# Nanobody substitutions at an acyl-CoA thioesterase interface

The target was an acyl-CoA thioesterase from Deinococci.

Target sequence: MSDTAPLEQDPGAQPRGPVTSIDLQLRFGDTDALGHVNNAVYASYAELGRVDFVERLRLPAGSFILARLAMDFRRQVKLGERCRITTEVARLGTTSVTMRQVMYAEDEVACEFEAVAVWFDYAANRPVPIPPEARARLLGHD

Starting nanobody sequence, numbered sequentially: EVQLVESGGGLVQAGGSLRLSCVASGIISNDNPMAWYRQPPGNERDWVATILRGVTAYADSVKGRFTVSRDNAKNTLYLQMNSLEPEDTATYYCWDYRRQIWGQGTLVTVSS

Folding the sequences together gives this model.
């Protein structure tokens, strides 16, 4: 993957495409000895949010491979809290998409994510340009 | 080479329940997301539910009615389907994200 473009592409950047949201069902095994969600499990929550996003856009199953995930933890989350994660496109490159995701617990921001995923051709075993139809769907209006 | 075999489909009246199983011929682990998809007659495959490390996500149309679960010791993925509606009629497939393989499907028919 050669696309290392910045998170934002223009000075007036606003969410331009669809924003999806899924509810997360937390489990006892997700928590540490203090009753808080283990930081390592947040990557799984983010992955499920991206799966939901891709599926709601009706993109082919397994179209993307994660290249980078950054996480900013804003508060701890306890078992029993109502959680959801949102996903939207922040930037679209030739082979890659940068997604902004936010996990909420009781409607408060708990974790913010930046995920870079690449469109991947498993038969050819390499990143390839995002197809035009997929690009339009990712942008929500093209 | 790992294969996925779905079972448990059949004919059921609206309001009824079914439990689907997907048995993998190889090891699946908590780090391996697994999903159920369905293909209504004459339509594309639609996502139903995904499970990763016990965390689950559902399509809006099935939320609250369907529950995905897994038993890694048996290499099996389950889909419990309650309060079935005629719109749930489809061939149900399991999907292994890491291996990029589909099962052959099991048909569910919900009659009114």
């Amino acid at each position: 993957m050669s696309d290392t473009a910045p998170l934002e592409q223009d000075p007036g950047a606003q969410p331009r495409g669809p924003v999806t949201s899924i509810d997360l069902q937390l489990r006892f095994g997700d928590t540490d000895a203090l009753g808080h969600v283990n930081n390592a499990v947040y990557a799984s929550y983010a992955e499920l949010g991206r799966v939901d996003f891709v599926e709601r856009l009706r993109l082919p199953a397994g179209s993307f491979i994660l290249a980078r995930l950054a996480m900013d933890f804003r508060r701890q989350v306890k078992l029993g809290e109502r959680c959801r994660i949102t996903t939207e496109v922040a930037r679209l490159g030739t082979t890659s998409v940068t997604m902004r995701q936010v996990m909420y617990a009781e409607d408060e921001v708990a974790c913010e994510f930046e995920a870079v995923a690449v469109w991947f051709d498993y038969a050819a075993n390499r990143p390839v340009p995002i197809p035009p139809e997929a690009r339009a769907r990712l942008l929500g209006h093209d | 080479e790992v294969q996925l075999v779905e079972s448990g489909g059949g004919l059921v009246q609206a309001g009824g329940s079914l439990r689907l199983s997907c048995v993998a011929s190889g090891i699946i682990s908590n780090d391996n997301p697994m999903a159920w998809y369905r293909q209504p007659p004459g339509n594309e495959r639609d996502w139903v539910a995904t499970i990763l490390r016990g965390v689950t996500a559902y399509a809006d149309s099935v939320k609250g009615r369907f529950t995905v679960s897994r038993d890694n010791a048996k290499n099996t993925l389950y889909l419990q389907m309650n309060s079935l509606e005629p719109e749930d009629t489809a061939t149900y497939y399991c999907w292994d994200y890491r291996r990029q393989i589909w099962g052959q499907g099991t048909l569910v028919t919900v009659s009114s």

All structures, and all judgments of whether a substitution strengthened, weakened or preserved binding, were computed rather than measured.

## CDR3 and CDR2 against the target's helices

In round 1, Y97H in the binder's CDR3 made predicted binding little different. Y97 had rested against target V51, whereas histidine also reached A61 and hydrogen-bonded to E55. Elsewhere, binder P33, T56 and A57 gained contacts while Y37, W95 and Q100 lost some, perhaps balancing out. The parent sequence was retained.

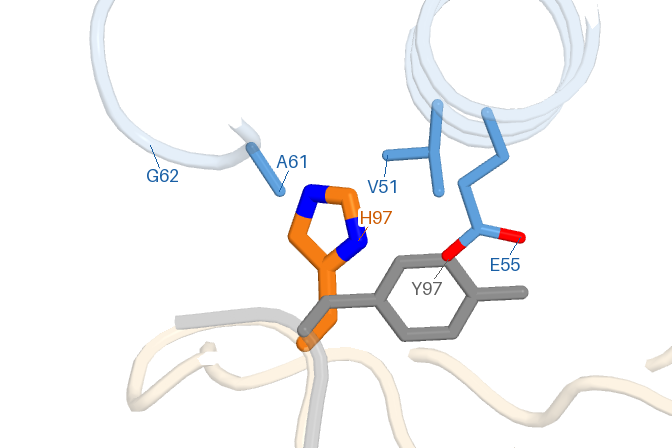
Y97H near target V51, E55, A61 and G62, with the old binder overlaid on the new pose (old side chain gray, new orange, target residues blue). The close-ups each come from a single predicted structure, whose polar contacts are dashed; the discussion ignores those that don't recur across predictions.

In round 2, L52Y in CDR2 was predicted to strongly disfavor binding. Leucine had lain against target S44 and E47, and the variant could not be placed reliably. The larger aromatic ring may not have fitted against this helix, and leucine was kept.

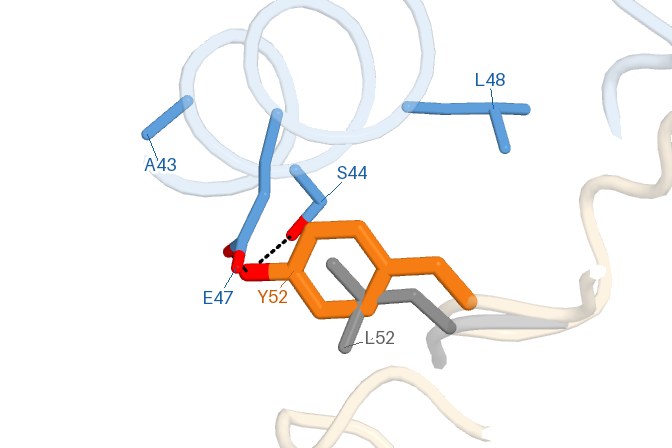
L52Y beside target A43, S44, E47 and L48.

Once A57S was introduced into CDR2 in round 3, predicted affinity was higher. Alanine had only grazed target I22, whereas serine settled against it, and the binder shifted. Binder W47 gained a hydrogen bond to target E55 and contact with R56, and binder Y37 moved its packing from target E55 to A61. Binder T50 lost contact with target L48, and binder G54 its backbone hydrogen bond to target R27. The benefit may have come from this repositioning as much as from serine itself. A57S entered the parent sequence.

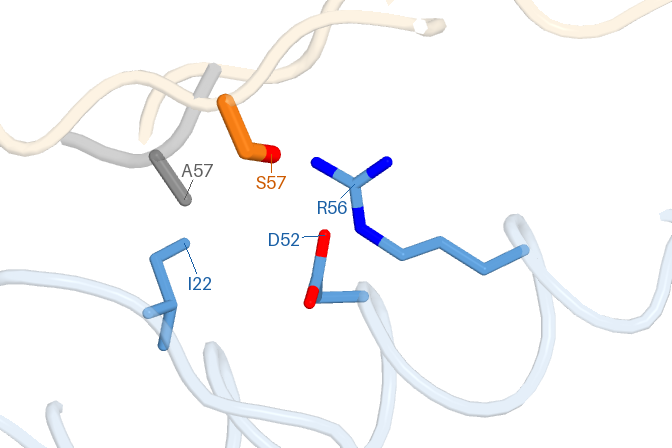
A57S with target I22, D52 and R56.

## Polar contacts from target R27 to R56

In round 4, the computed effect of R53N in CDR2 was strongly negative. Arginine had formed a salt bridge with target D30, touched V41 and made a backbone hydrogen bond to R27. The shorter, neutral asparagine engaged only R27, and the salt bridge from binder D60 to target R56 also disappeared. Lost charge pairing was a likely cause, and arginine stayed.

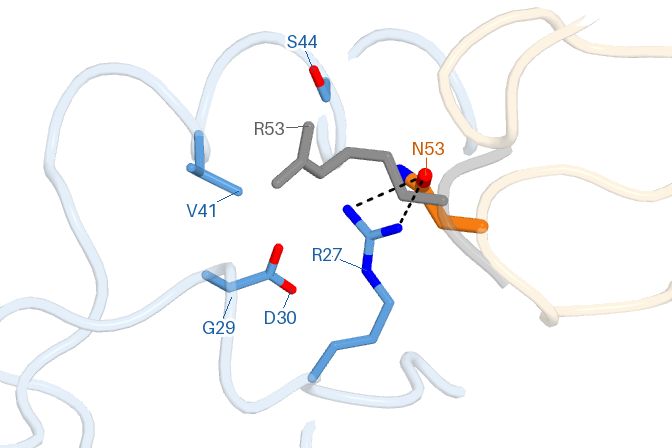
R53N among target R27, G29, D30, V41 and S44.

In round 5, Y97F made modelled binding weaker and was not adopted. Both rings lay against target V51, so the contacts did not explain the difference. Since phenylalanine lacks only the hydroxyl, a polar group may have been useful on this acidic stretch of the target.

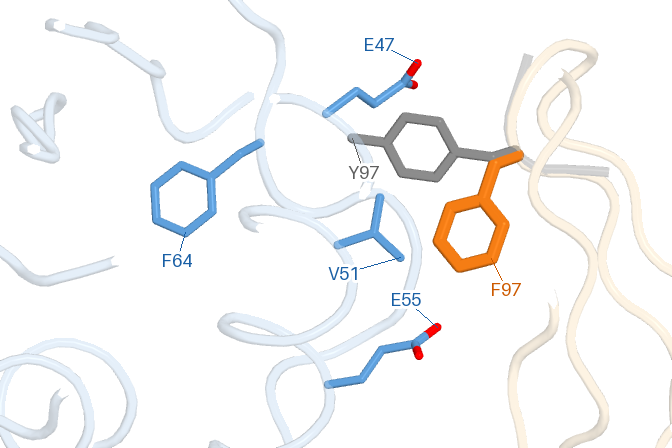
Y97F near target E47, V51, E55 and F64.

In round 6, S57D was computed to disfavor binding heavily. Serine had contacted target I22, but no dependable complex emerged with aspartate. A carboxylate would plausibly be ill suited beside that nonpolar side chain and the nearby acidic target D52. Serine remained.

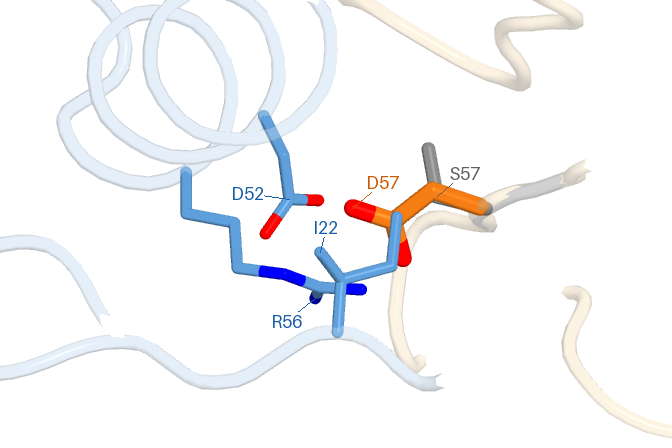
S57D overlaid on the earlier pose, with target I22, D52 and R56.

With T50K in CDR2 in round 7, expected affinity was lower. Threonine had hydrogen-bonded to target E55. Lysine reached across target V51 and formed salt bridges with D52 and E55, while binder D60 lost its pairing with target R56. That loss, or the cost of confining a long charged side chain, may have outweighed the new interactions. The substitution was dropped.

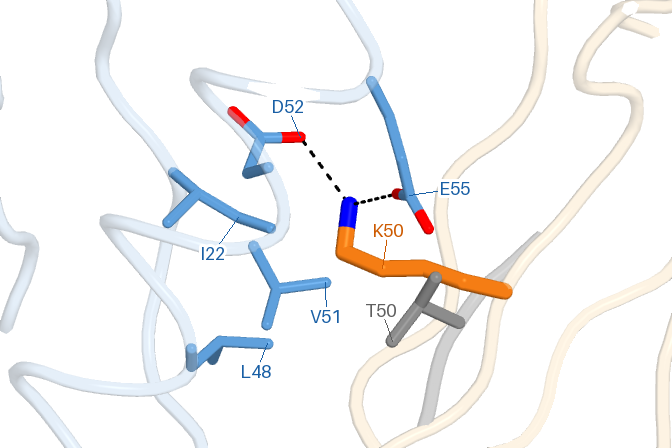
T50K with target I22, L48, V51, D52 and E55.

In round 8, the predicted effect of R98H in CDR3 was strongly positive. A salt bridge to target E47 gave way to a hydrogen bond with the same residue, and binder D31 in CDR1 gained a hydrogen bond to target S44. The more compact histidine may have satisfied E47 while letting the neighboring loop sit better. R98H joined A57S in the parent sequence.

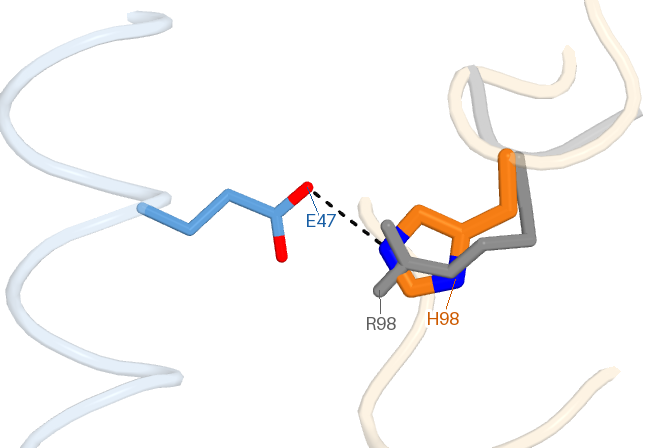
R98H beside target E47.

## CDR2 along the target's I22–D30 segment

In round 9, V55E made predicted binding much weaker. Valine had nestled among target I22, L24, Q25 and L48, and the variant had no well-defined binding position. Burying a longer, charged side chain in this largely nonpolar site was probably costly. The parent sequence was unchanged.

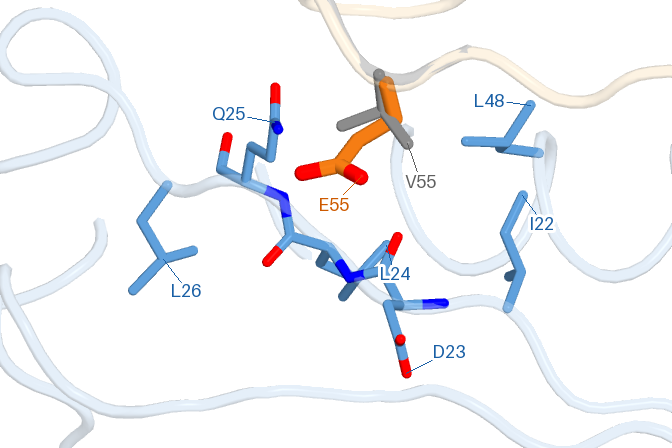
V55E overlaid on the earlier pose, with target I22, L24, Q25 and L48.

In round 10, R53P was predicted to disfavor binding severely and was discarded. No reliable complex was obtained, so its contacts were unknown. Proline could not have reproduced arginine's salt bridge to target D30, and its ring might also have distorted the backbone that bonded to target R27.

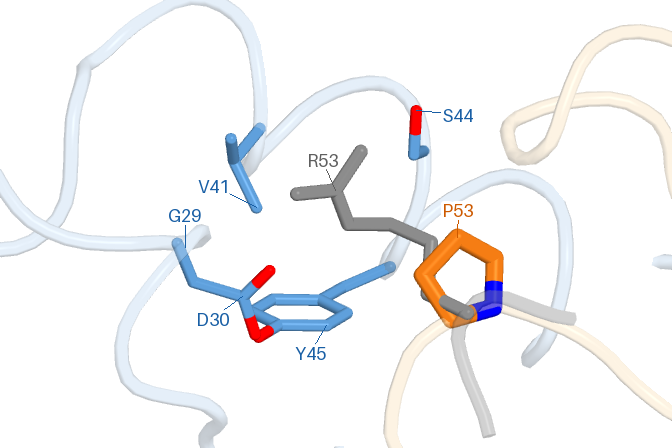
R53P overlaid on the earlier pose, with target G29, D30, V41, S44 and Y45.

Once R53H was in the sequence in round 11, computed affinity was lower. Histidine kept the backbone hydrogen bond to target R27 and touched S44, but gave up D30 and V41. Binder D31 and L52 lost their contacts with target S44, and binder S57 lost a hydrogen bond to target D52. Arginine was retained, its reach and charge apparently being hard to replace.

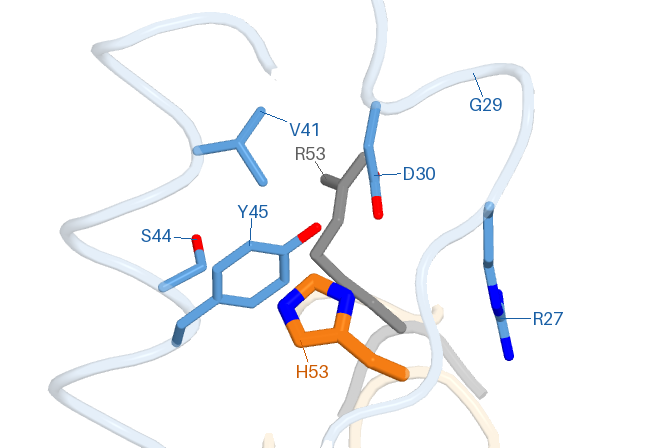
R53H among target R27, D30, V41 and S44.

In round 12, the modelled effect of V55S on binding was positive. Of valine's contacts with target I22, L24, Q25 and L48, serine kept the packing against L24 and now hydrogen-bonded to the Q25 backbone. Binder S57 picked up contact with target I22, although binder R53 lost its backbone bond to target R27. A small side chain able to bond to the loop's main chain seemed to suit this site better than broader nonpolar contact. V55S was carried forward.

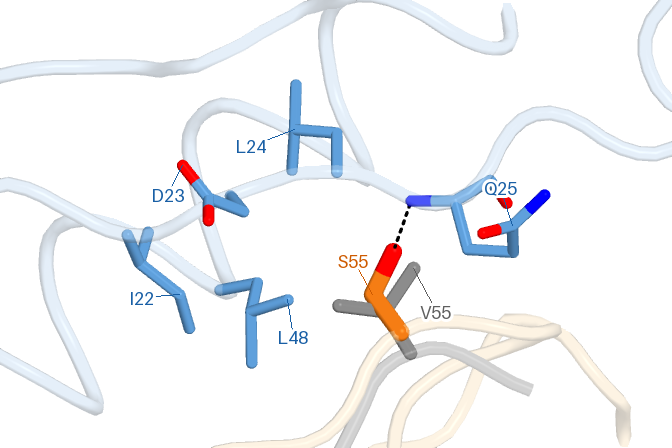
V55S with target I22, D23, L24, Q25 and L48.

## CDR2 and CDR3 around the target's S44–R56 stretch

In round 13, Y58I in CDR2 left predicted binding about the same. Both residues made a backbone hydrogen bond to target R56, and binder S57 gained packing against target D52. A position acting through its main chain would plausibly tolerate a different side chain. The parent sequence kept tyrosine.

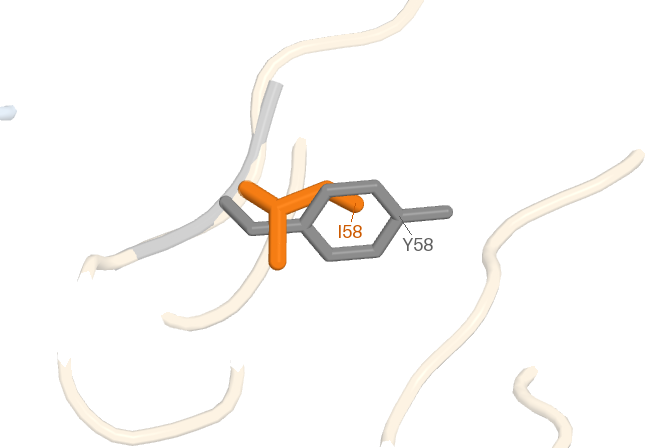
Y58I, with no target residue near enough to be drawn.

In round 14, S55R was computed to strongly disfavor binding. Arginine touched target I22 in place of serine's contacts with L24 and the Q25 backbone. Binder D31, W47 and R53 also lost contacts with target S44, R56 and V41, respectively. These scattered losses suggested that accommodating the long side chain had displaced the binder. Serine stayed.

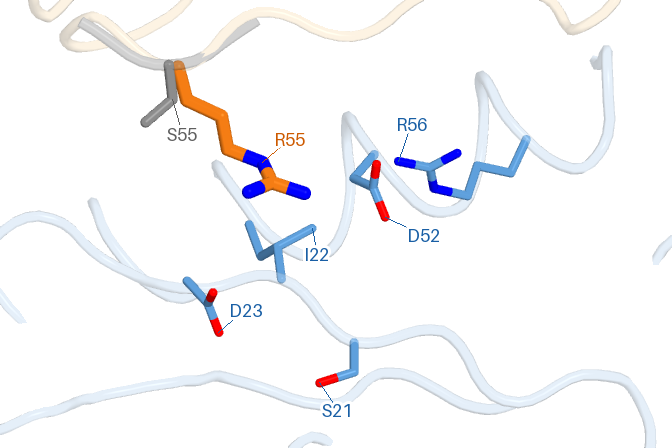
S55R near target S21, I22, D23, D52 and R56, with the old binder overlaid on the new pose.

With S55F in place in round 15, expected affinity was much lower. The ring contacted target L24, Q25, Y45 and L48 but could not supply serine's hydrogen bond. Binder D31 and L52 lost their hold on target S44, and binder S57 on target I22. Added bulk again seemed to disturb the rest of the interface, even though it matched the nonpolar surroundings. The substitution was not kept.

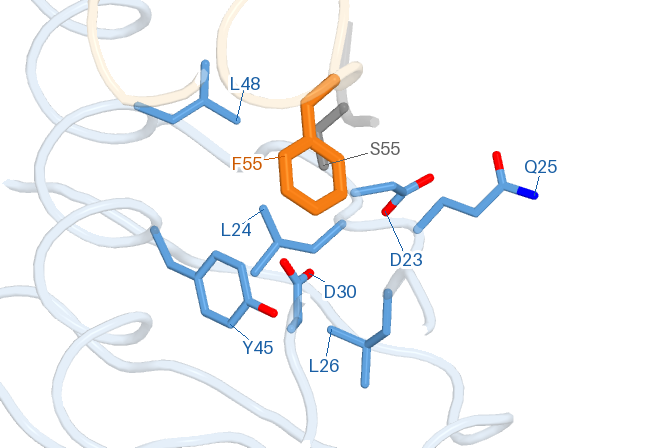
S55F among target L24, Q25, Y45 and L48.

In round 16, the predicted effect of Y97R was roughly neutral. Tyrosine had touched target V51 and, in this parent sequence, hydrogen-bonded to E55. Arginine preserved the V51 contact and formed a salt bridge with target E47 instead. Binder Y37 gained a hydrogen bond to target E55, and binder H98 packed against target E47. One set of polar contacts apparently compensated for another, and the parent sequence stood.

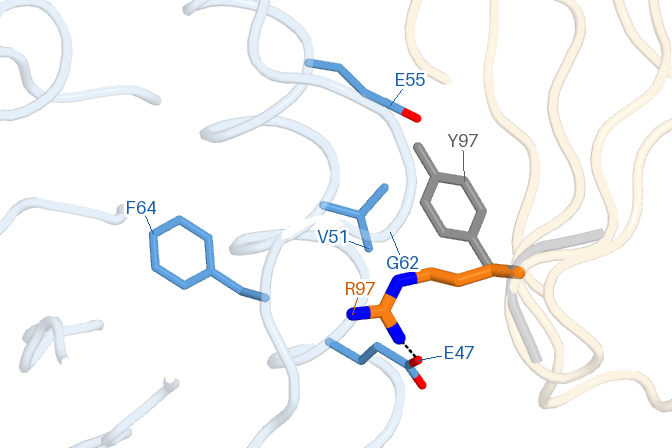
Y97R near target E47, V51, E55, G62 and F64.

## The interface as a whole

The best design carried V55S, A57S and R98H. It had a confidently modelled interface and was predicted to bind far better than the starting nanobody.

Final sequence: EVQLVESGGGLVQAGGSLRLSCVASGIISNDNPMAWYRQPPGNERDWVATILRGSTSYADSVKGRFTVSRDNAKNTLYLQMNSLEPEDTATYYCWDYHRQIWGQGTLVTVSS

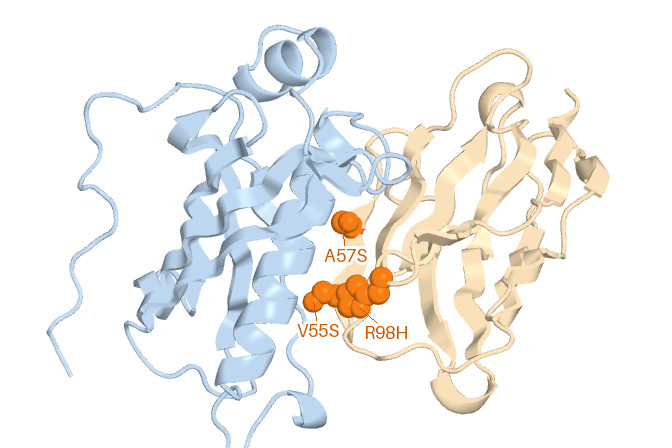
The final complex, with the target pale blue, the binder pale orange and the side chains changed by V55S, A57S and R98H as orange spheres.

In CDR2, the predictions favored small, uncharged, polar side chains at binder positions 55 and 57. S55 met target L24 and the Q25 backbone, and S57 met target I22 and D52. They also favored binder R53 paired with target D30, L52 against target S44 and L48, and T50 bonded to target E55. In CDR3, histidine was preferred to arginine at 98, opposite target E47. Position 97 accepted tyrosine, histidine or arginine, each combining contact with target V51 and a polar group, while position 58 tolerated isoleucine.

Other contacts were modelled but not tested by substitution. Binder D46 and D60 paired with target R58 and R56, respectively, and binder W47 lay against target E55 and R56. The binder's aromatic Y37, W95 and W102 gathered around target A61.

The predictions disfavored bulk or charge at binder position 55, aspartate at 57, tyrosine at 52, lysine at 50, phenylalanine at 97 and every tested replacement of R53. Extra local packing or salt bridges did not help when contacts elsewhere were sacrificed, as with S55F and T50K. The predicted gains came from compact polar side chains that appeared to suit the fit of the whole interface.